A methionine on a loop, right beside a proline, marked one side of the site we are going to look at. It belonged to our target, the outer-membrane lipoprotein LolB from Sphaerotilaceae, and facing it was a minibinder of 94 residues.

The target sequence: MRRRQFHLGALAVLGATALAGCSSVPRASGADAAALAQAPRLTGKFGLIVPAGPGGQPRGQNVNASFELLGDPRRGQLEMSTPMGSLVARVSWQPGSAWVKTPDGDRAYDDIDALTQELLGEALPVQALFDWLRGRPWPQAPSRAADGTGFQQLGWQVDLRRFGDQLISAQRLNPNGSEPLATLRLKLDAPVSP

The starting binder: GITPSDLFGSVAIRVVGGKVTATVDFVDDRLKAEPKGVRFDSADEADLIQIVYDEDDPDDRYLVKAKLYDVVPVKGPTIFEVQRVEILSVRRLN

Here is the predicted structure of the unmutated complex.
């Protein structure tokens, strides 16, 4: 049968128990909050599918949400909401730390990659999205052009053929097979320049 | 053509005067849905039948059957969000 669909409940569970043990969890200061508020703001919709593993283990993921991406790759925030506006998760990071706020609580991580791996079962390259959503590879990581249709970076194949329609598609490359390990699709609310 | 991997999107269900209807929005906003039927199977599961097409090729239509899971109320007994969607089939109509 078909792969399992989107699970908002999985995101909520990941944040439930860390609050009491994390007295050192970094929070944005007044200066950091002001700087973040002045940063470019990217909004839209996204979908992420992570297929179930062999035998259904681990369970697949299918996330569909509205997003708001603020800041820059070094210090930023990704907020995800349901179509009706309920918070799914607010992810924040800075050098040396990352954290997530969910309806079930807050949780801290060493970095944004560890956070997204635990939340989504895939190390989503959130830091690279600032550039991918502008139709270009992130300059902080190696990339390889793909015949004018996009690029490869961080183990992903990014497809820019619909960038003129504000649609960016990406697939996590599978070195051991033809099926991708994850499929990401993002639609921006408004055009952006490369 | 349209395949299951193109069908990233959200579903909301509305119940008004005993009539159950759906709204479907895809991440790729060139894709349009015409819901043809939605029916609850239980308190939190439903079936959806819809016609899907690309607005740039509106005569090339697909019948899409989906199972909707973890259907939860967001505004009283009238508006529900669907937390998980399973595409059961995609069949071209032309």
């Amino acid at each position: 049968m078909r792969r399992r669909q989107f699970h908002l409940g999985a995101l909520a569970v990941l944040g439930a128990t860390a609050l009491a043990g994390c007295s050192s969890v970094p929070r944005a200061s007044g200066a950091d909050a002001a700087a973040l508020a002045q940063a470019p703001r990217l909004t839209g919709k996204f979908g992420l599918i992570v297929p179930a593993g062999p035998g259904g283990q681990p369970r697949g993921q299918n996330v569909n949400a509205s997003f708001e991406l603020l800041g820059d790759p070094r210090r930023g925030q990704l907020e995800m909401s349901t179509p009706m506006g309920s918070l799914v998760a607010r992810v924040s990071w800075q050098p040396g730390s990352a954290w997530v706020k969910t309806p079930d609580g807050d949780r801290a991580y060493d970095d944004i990659d560890a956070l997204t791996q635990e939340l989504l079962g895939e190390a989503l390259p959130v830091q690279a999205l600032f550039d991918w959503l502008r139709g270009r590879p992130w300059p902080q990581a190696p990339s390889r052009a793909a015949d004018g249709t996009g690029f490869q970076q961080l183990g992903w194949q990014v497809d820019l053929r619909r960038f003129g329609d504000q649609l960016i598609s990406a697939q996590r490359l599978n070195p051991n097979g033809s099926e991708p390990l994850a499929t990401l699709r993002l639609k921006l609310d408004a055009p952006v320049s490369p | 053509g349209i395949t299951p991997s193109d069908l990233f999107g959200s579903v909301a269900i509305r119940v008004v005067g005993g009539k159950v209807t759906a709204t479907v929005d895809f991440v790729d906003d060139r894709l349009k849905a015409e819901p043809k039927g939605v029916r609850f199977d239980s308190a939190d599961e439903a079936d959806l039948i819809q016609i899907v097409y690309d607005e740039d090729d509106p005569d090339d239509r697909y019948l899409v059957k989906a199972k909707l899971y973890d259907v939860v109320p967001v505004k009283g007994p009238t508006i529900f969000e669907v937390q998980r969607v399973e595409i059961l089939s995609v069949r071209r109509l032309n």

Every structure and every effect on binding was computed, and none was measured.

In the starting model, that methionine, target M84, lay against binder V74 and E81. Binder F8 and V27 rested on the target's strands, while the binder's D6, D28 and D29 paired with the target's R185, R162 and K187. Each mutant was built on the running best and compared with it.

We began with G9Y+R30W, which appeared in the prediction to compromise binding severely. Binder G9, in strand 1, had made a backbone hydrogen bond to target N64, and loop residue R30 had lain against target R162 while forming a salt bridge with D165. The mutant could not be placed reliably. An aromatic ring may have crowded either spot, but we could not tell which.

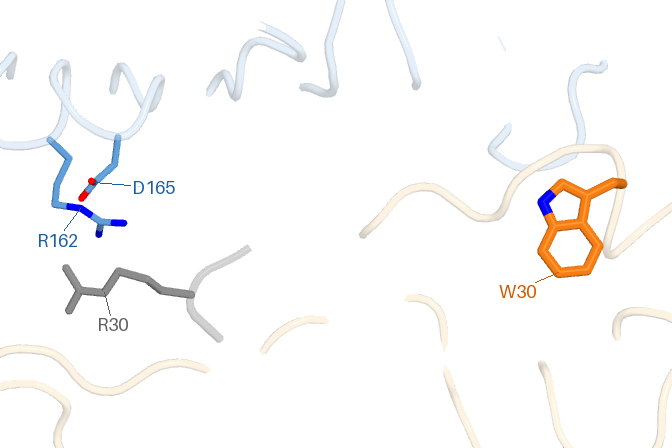
R30W laid onto the earlier pose, with the old side chain gray, the new one orange, and target R162 and D165 blue. These views use one predicted model apiece and draw its polar contacts as dashes; the text counts only contacts that most of the models share.

Predicted binding after R30Q+I87Q was about unchanged. Binder Q30 gave up the salt bridge to target D165 but hydrogen-bonded to R162, replacing a close approach of like charges, so gain and loss may have offset each other in this pairing. Binder position 87, in strand 8, had no lasting contact before or after. The pose shifted, and binder V27 came off target L186.

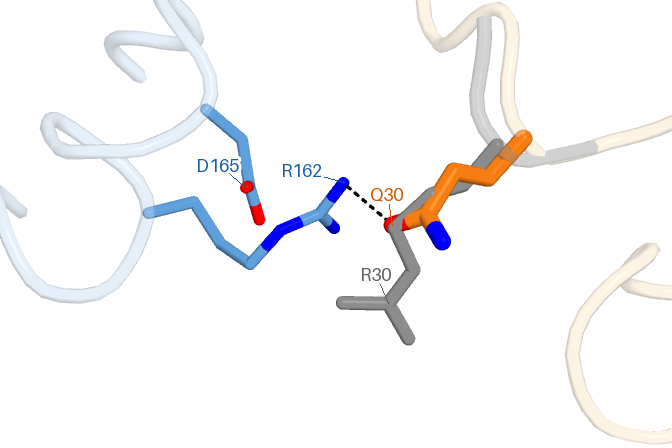
R30Q beside target R162 and D165.

The E81H+R84V mutant was expected to bind worse. Binder E81, in strand 7, had hydrogen-bonded to target T82 and the backbone of M84, while R84, in strand 8, had leaned on target H7, close to the like charge of R59. With no dependable pose for the mutant, neither substitution could be singled out.

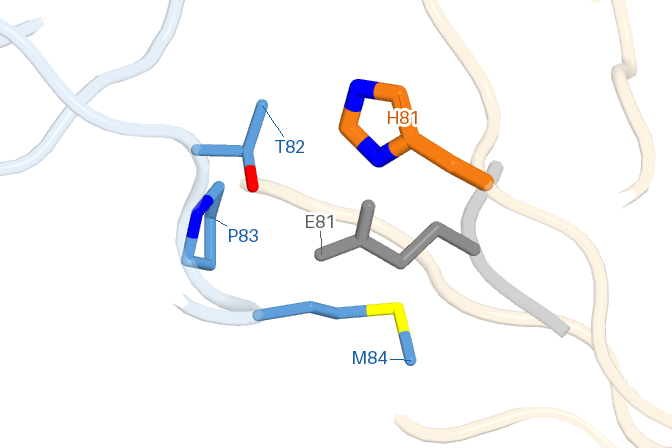
E81H with target T82, P83 and M84.

According to the model, S10I+L88W weakened binding greatly. Binder S10, in strand 1, had sat against target P83, whereas L88, in strand 8, had no steady partner. The new arrangement was uncertain. Perhaps isoleucine was too bulky beside the proline, or perhaps tryptophan disturbed the binder itself.

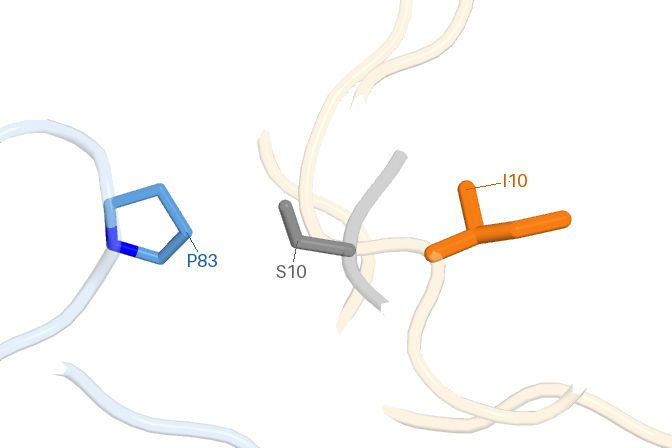
S10I overlaid on the earlier pose, next to target P83.

After E81R+L88M, computed binding was sharply reduced, and the binder found no convincing position. Arginine reversed the charge and lengthened the side chain that had fitted against target T82 and M84. That made it the likelier culprit, since binder L88 had held no regular contact, although this pair alone could not settle the matter.

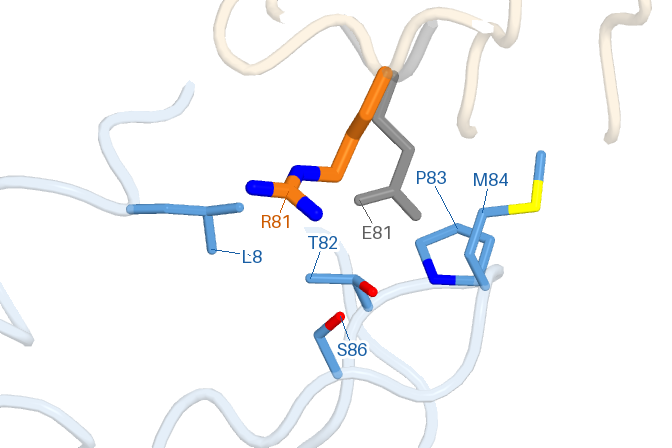
E81R on the earlier pose, with target residues including T82, P83 and M84.

The L88V mutant probably bound about equally, going by the prediction. Neither leucine nor valine at this binder position engaged the target consistently, so the smaller hydrophobic side chain presumably had little to lose. The starting design remained the running best.

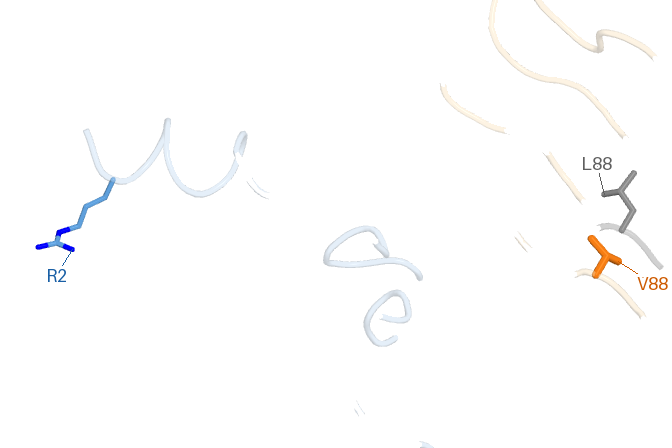
L88V with target R2.

In the calculation, F26Q+E86D appeared to damage binding badly. Binder F26, in strand 2, had made a backbone hydrogen bond to target K45, and E86, in strand 8, had no persistent contact. No trustworthy pose emerged. Glutamine could offer the same backbone, so the contacts did not explain the loss, though the ring may have helped hold its strand in place.

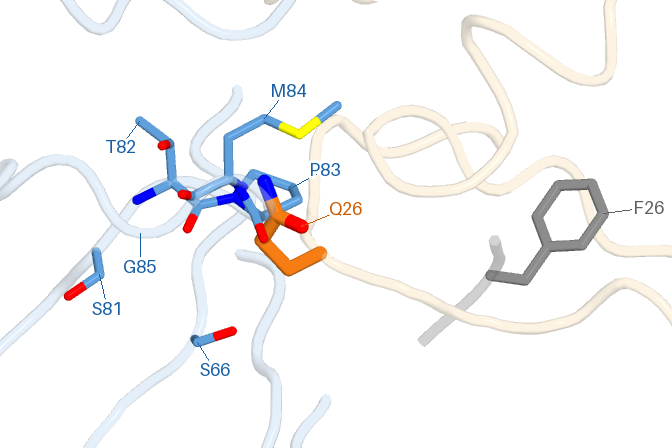
F26Q superimposed on the earlier pose, with target S66 and the stretch from S81 to G85.

Modelled binding after E81R alone fell steeply, again without a reliable placement. Here the arginine was isolated, and it was enough to do the harm without L88M. A long, positive side chain apparently suited the target's T82 to M84 loop poorly, perhaps because it could not accept hydrogen bonds as glutamate could.

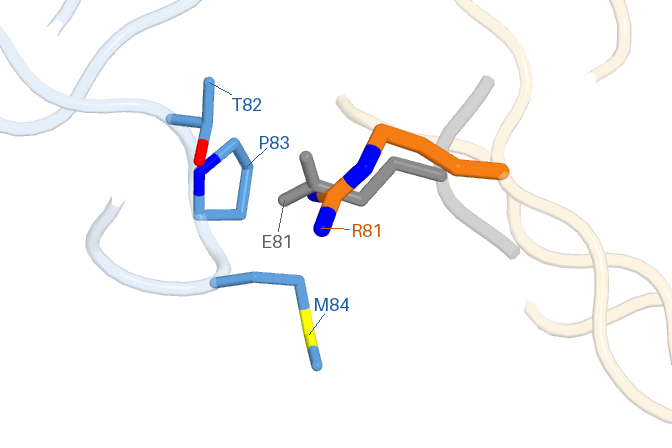
E81R beside target T82, P83 and M84.

The D28W+E81I mutant was predicted to bind far worse. Binder D28, in a loop, had formed a salt bridge with target R162 and touched L167. Tryptophan could not keep that charge pair, nor could isoleucine reproduce the side-chain hydrogen bonding of binder E81. Either loss might explain why the complex was left unresolved.

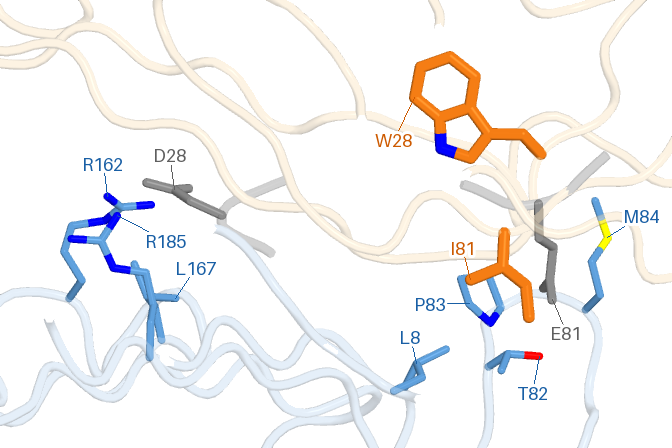
E81I and D28W on the earlier pose, with target residues including T82, M84, R162 and L167.

By the model's account, R30Q by itself compromised binding heavily, leaving no credible pose. It was tempting to blame the lost salt bridge to target D165, but remember that the same substitution had been tolerated alongside I87Q. The contacts did not account for that difference.

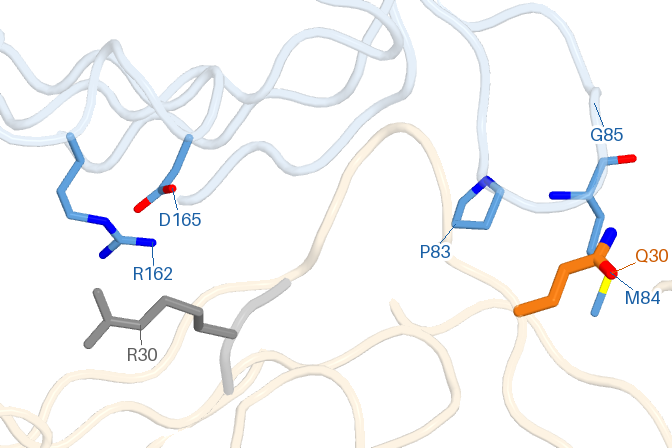
R30Q laid over the earlier pose, with target residues including R162 and D165.

Expected binding after D29Y+L88I was much reduced, and the binder's placement was doubtful. Its loop residue D29 had lain against target K187 in a salt bridge, which neutral tyrosine could not form. Since binder position 88 had accepted valine, the missing charge seemed the more plausible cause, though it was not tested alone.

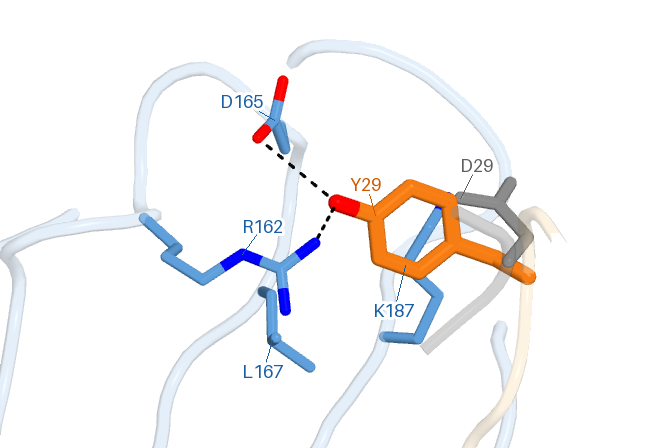
D29Y among target R162, D165, L167 and K187.

The R84N mutant bound far better in the prediction. Binder R84 had touched target H7, but had also held a positive charge near target R59. The shorter, neutral asparagine hydrogen-bonded to the backbone of target G60 and N62 and nestled against Q61. The pose shifted, binder L7 and V85 gained backbone hydrogen bonds to target N62, and binder Y69 met target R59. Relief from repulsion, together with a compact polar group, plausibly let strand 8 settle against the target's strand. This became the running best.

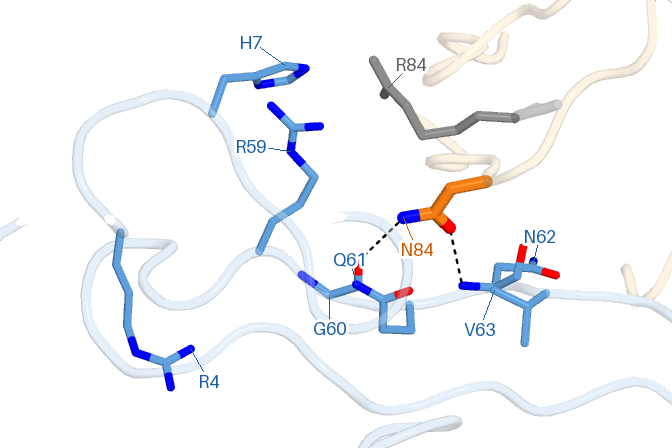
R84N with target R4, H7 and the segment from R59 to V63.

On that background, V27G appeared to impair modelled binding. The binder's loop valine had packed against target F46, R185, L186 and K187, whereas glycine only grazed K45 and K187. The binder moved, and its F8 left target L48, I49 and T183 for F46, while its S5 picked up T183 and R185. The valine had probably served as a hydrophobic anchor.

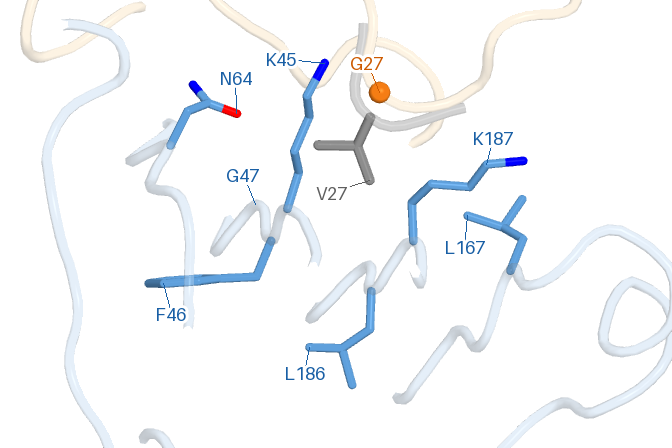
V27G with target residues including K45, F46, L186 and K187.

Computed binding after A12V+V85S improved. In binder strand 1, V12 just brushed target P83, where alanine had made no steady contact. In strand 8, S85 lost valine's packing against target N62 but kept the bond between their backbones. Binder E45 gained a salt bridge to target R59, and binder Y69 and E86 took over from N84 in hydrogen-bonding to the backbone of target G60. The benefit may therefore have been indirect, with neither substitution separately responsible as far as we could show. Both were carried forward.

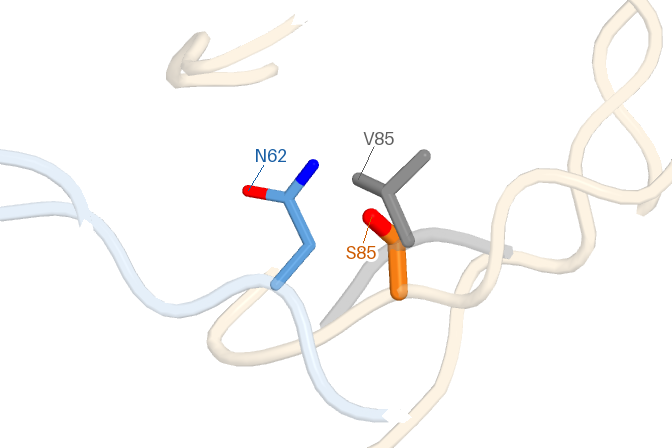
V85S beside target N62.

The V12F+S85L mutant was computed to bind worse. Yet both binder side chains added packing, F12 against target P83 and M84, and L85 against N62, where the backbone bond survived. Binder N84 gained a hydrogen bond to target Q61, but binder E86 lost its hold on target G60. Extra bulk at either position may have spoiled the neighbouring fit.

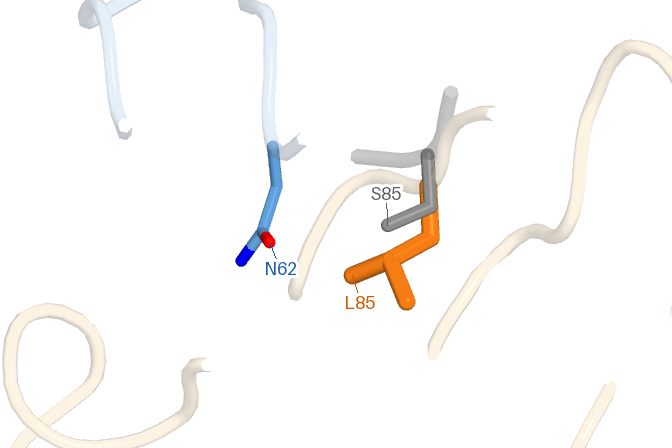
S85L beside target N62.

As modelled, F8S+D70E appeared to boost binding. Both positions lay in binder loops. F8 had spread across target G47 to I49 and T183 to R185, and serine retained only G47 and I49. The longer E70 reached target H7, where aspartate had lacked a stable partner. Binder S5 also gained a backbone hydrogen bond to target R185, and binder S85 a further hydrogen bond to target N62. Removing the ring may have allowed closer seating, or the glutamate's reach may have mattered. The pair joined the running best together.

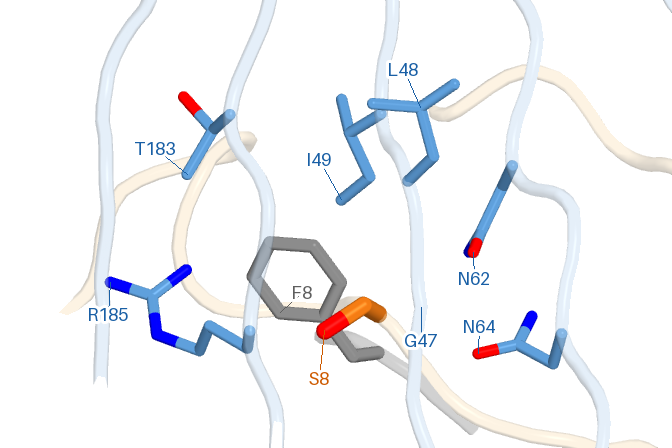
F8S with target residues including G47, I49, T183 and R185.

After Y69I+S85Y, predicted binding was reduced. In binder strand 5, isoleucine still touched target R59 but lost tyrosine's hydrogen bond to the G60 backbone. Binder Y85 kept its hydrogen bonds to target N62 and added packing, yet binder S8 slipped off target I49, and binder E86 off target R59. The missing hydroxyl at 69 or the bulk at 85 could have been responsible.

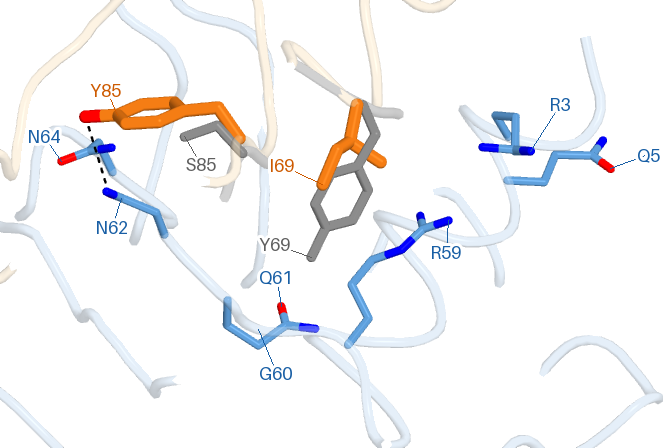
S85Y and Y69I with target residues including R59, G60, Q61 and N62.

The S10A+E81H mutant was expected to bind about equally, and it was not kept. Binder A10, like serine in this pose, only skimmed target N64 and P83. Binder H81 lost glutamate's hydrogen bonds but rested against target T82 and P83, which may have compensated. So glutamate was not indispensable here, although histidine had fared worse when paired with R84V on the starting design.

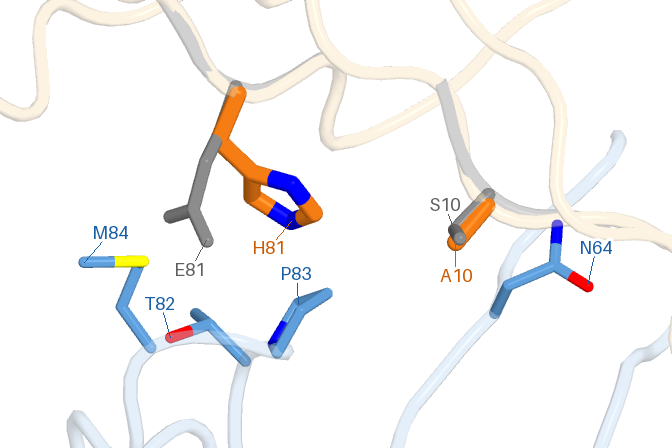
E81H and S10A with target N64, T82, P83 and M84.

The best design overall thus carried F8S+A12V+D70E+R84N+V85S. It was predicted to bind far better than the start, with a confidently modelled interface.

Its sequence: GITPSDLSGSVVIRVVGGKVTATVDFVDDRLKAEPKGVRFDSADEADLIQIVYDEDDPDDRYLVKAKLYEVVPVKGPTIFEVQNSEILSVRRLN

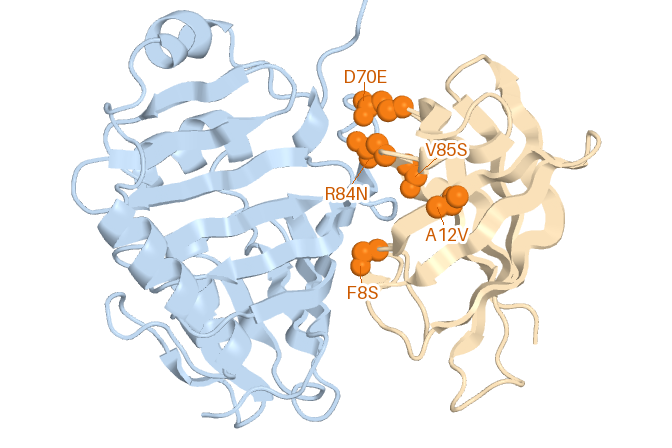
The whole final complex, with the target pale blue, the binder pale orange and the side chains that differ from the start as orange spheres.

So what did this target want from a binder? Most clearly, the predictions favored a close, polar fit along target R59 to N64, with a compact, neutral asparagine at binder position 84. Around it, binder positions 7, 9 and 85 supplied backbone hydrogen bonds, Y69 and E86 held target G60, and an acidic residue at binder position 45 met target R59. Serine at binder positions 8 and 85, valine at 12 and glutamate at 70 were favored too, though only as members of pairs.

Elsewhere, the favored binder kept a hydrophobic valine at 27, F26 with its backbone against target K45, and aspartates at 6, 28 and 29 facing the target's positive charges. Against the target's methionine loop it kept V74 and E81, with histidine tolerated at 81 in one setting. The predictions argued against arginine at binder position 81 or 84, glycine at 27, and glutamine at 30 as a lone change. More tentatively, they argued against added bulk at 9, 10, 12 and 85, and at the last two, extra packing came with weaker predicted binding.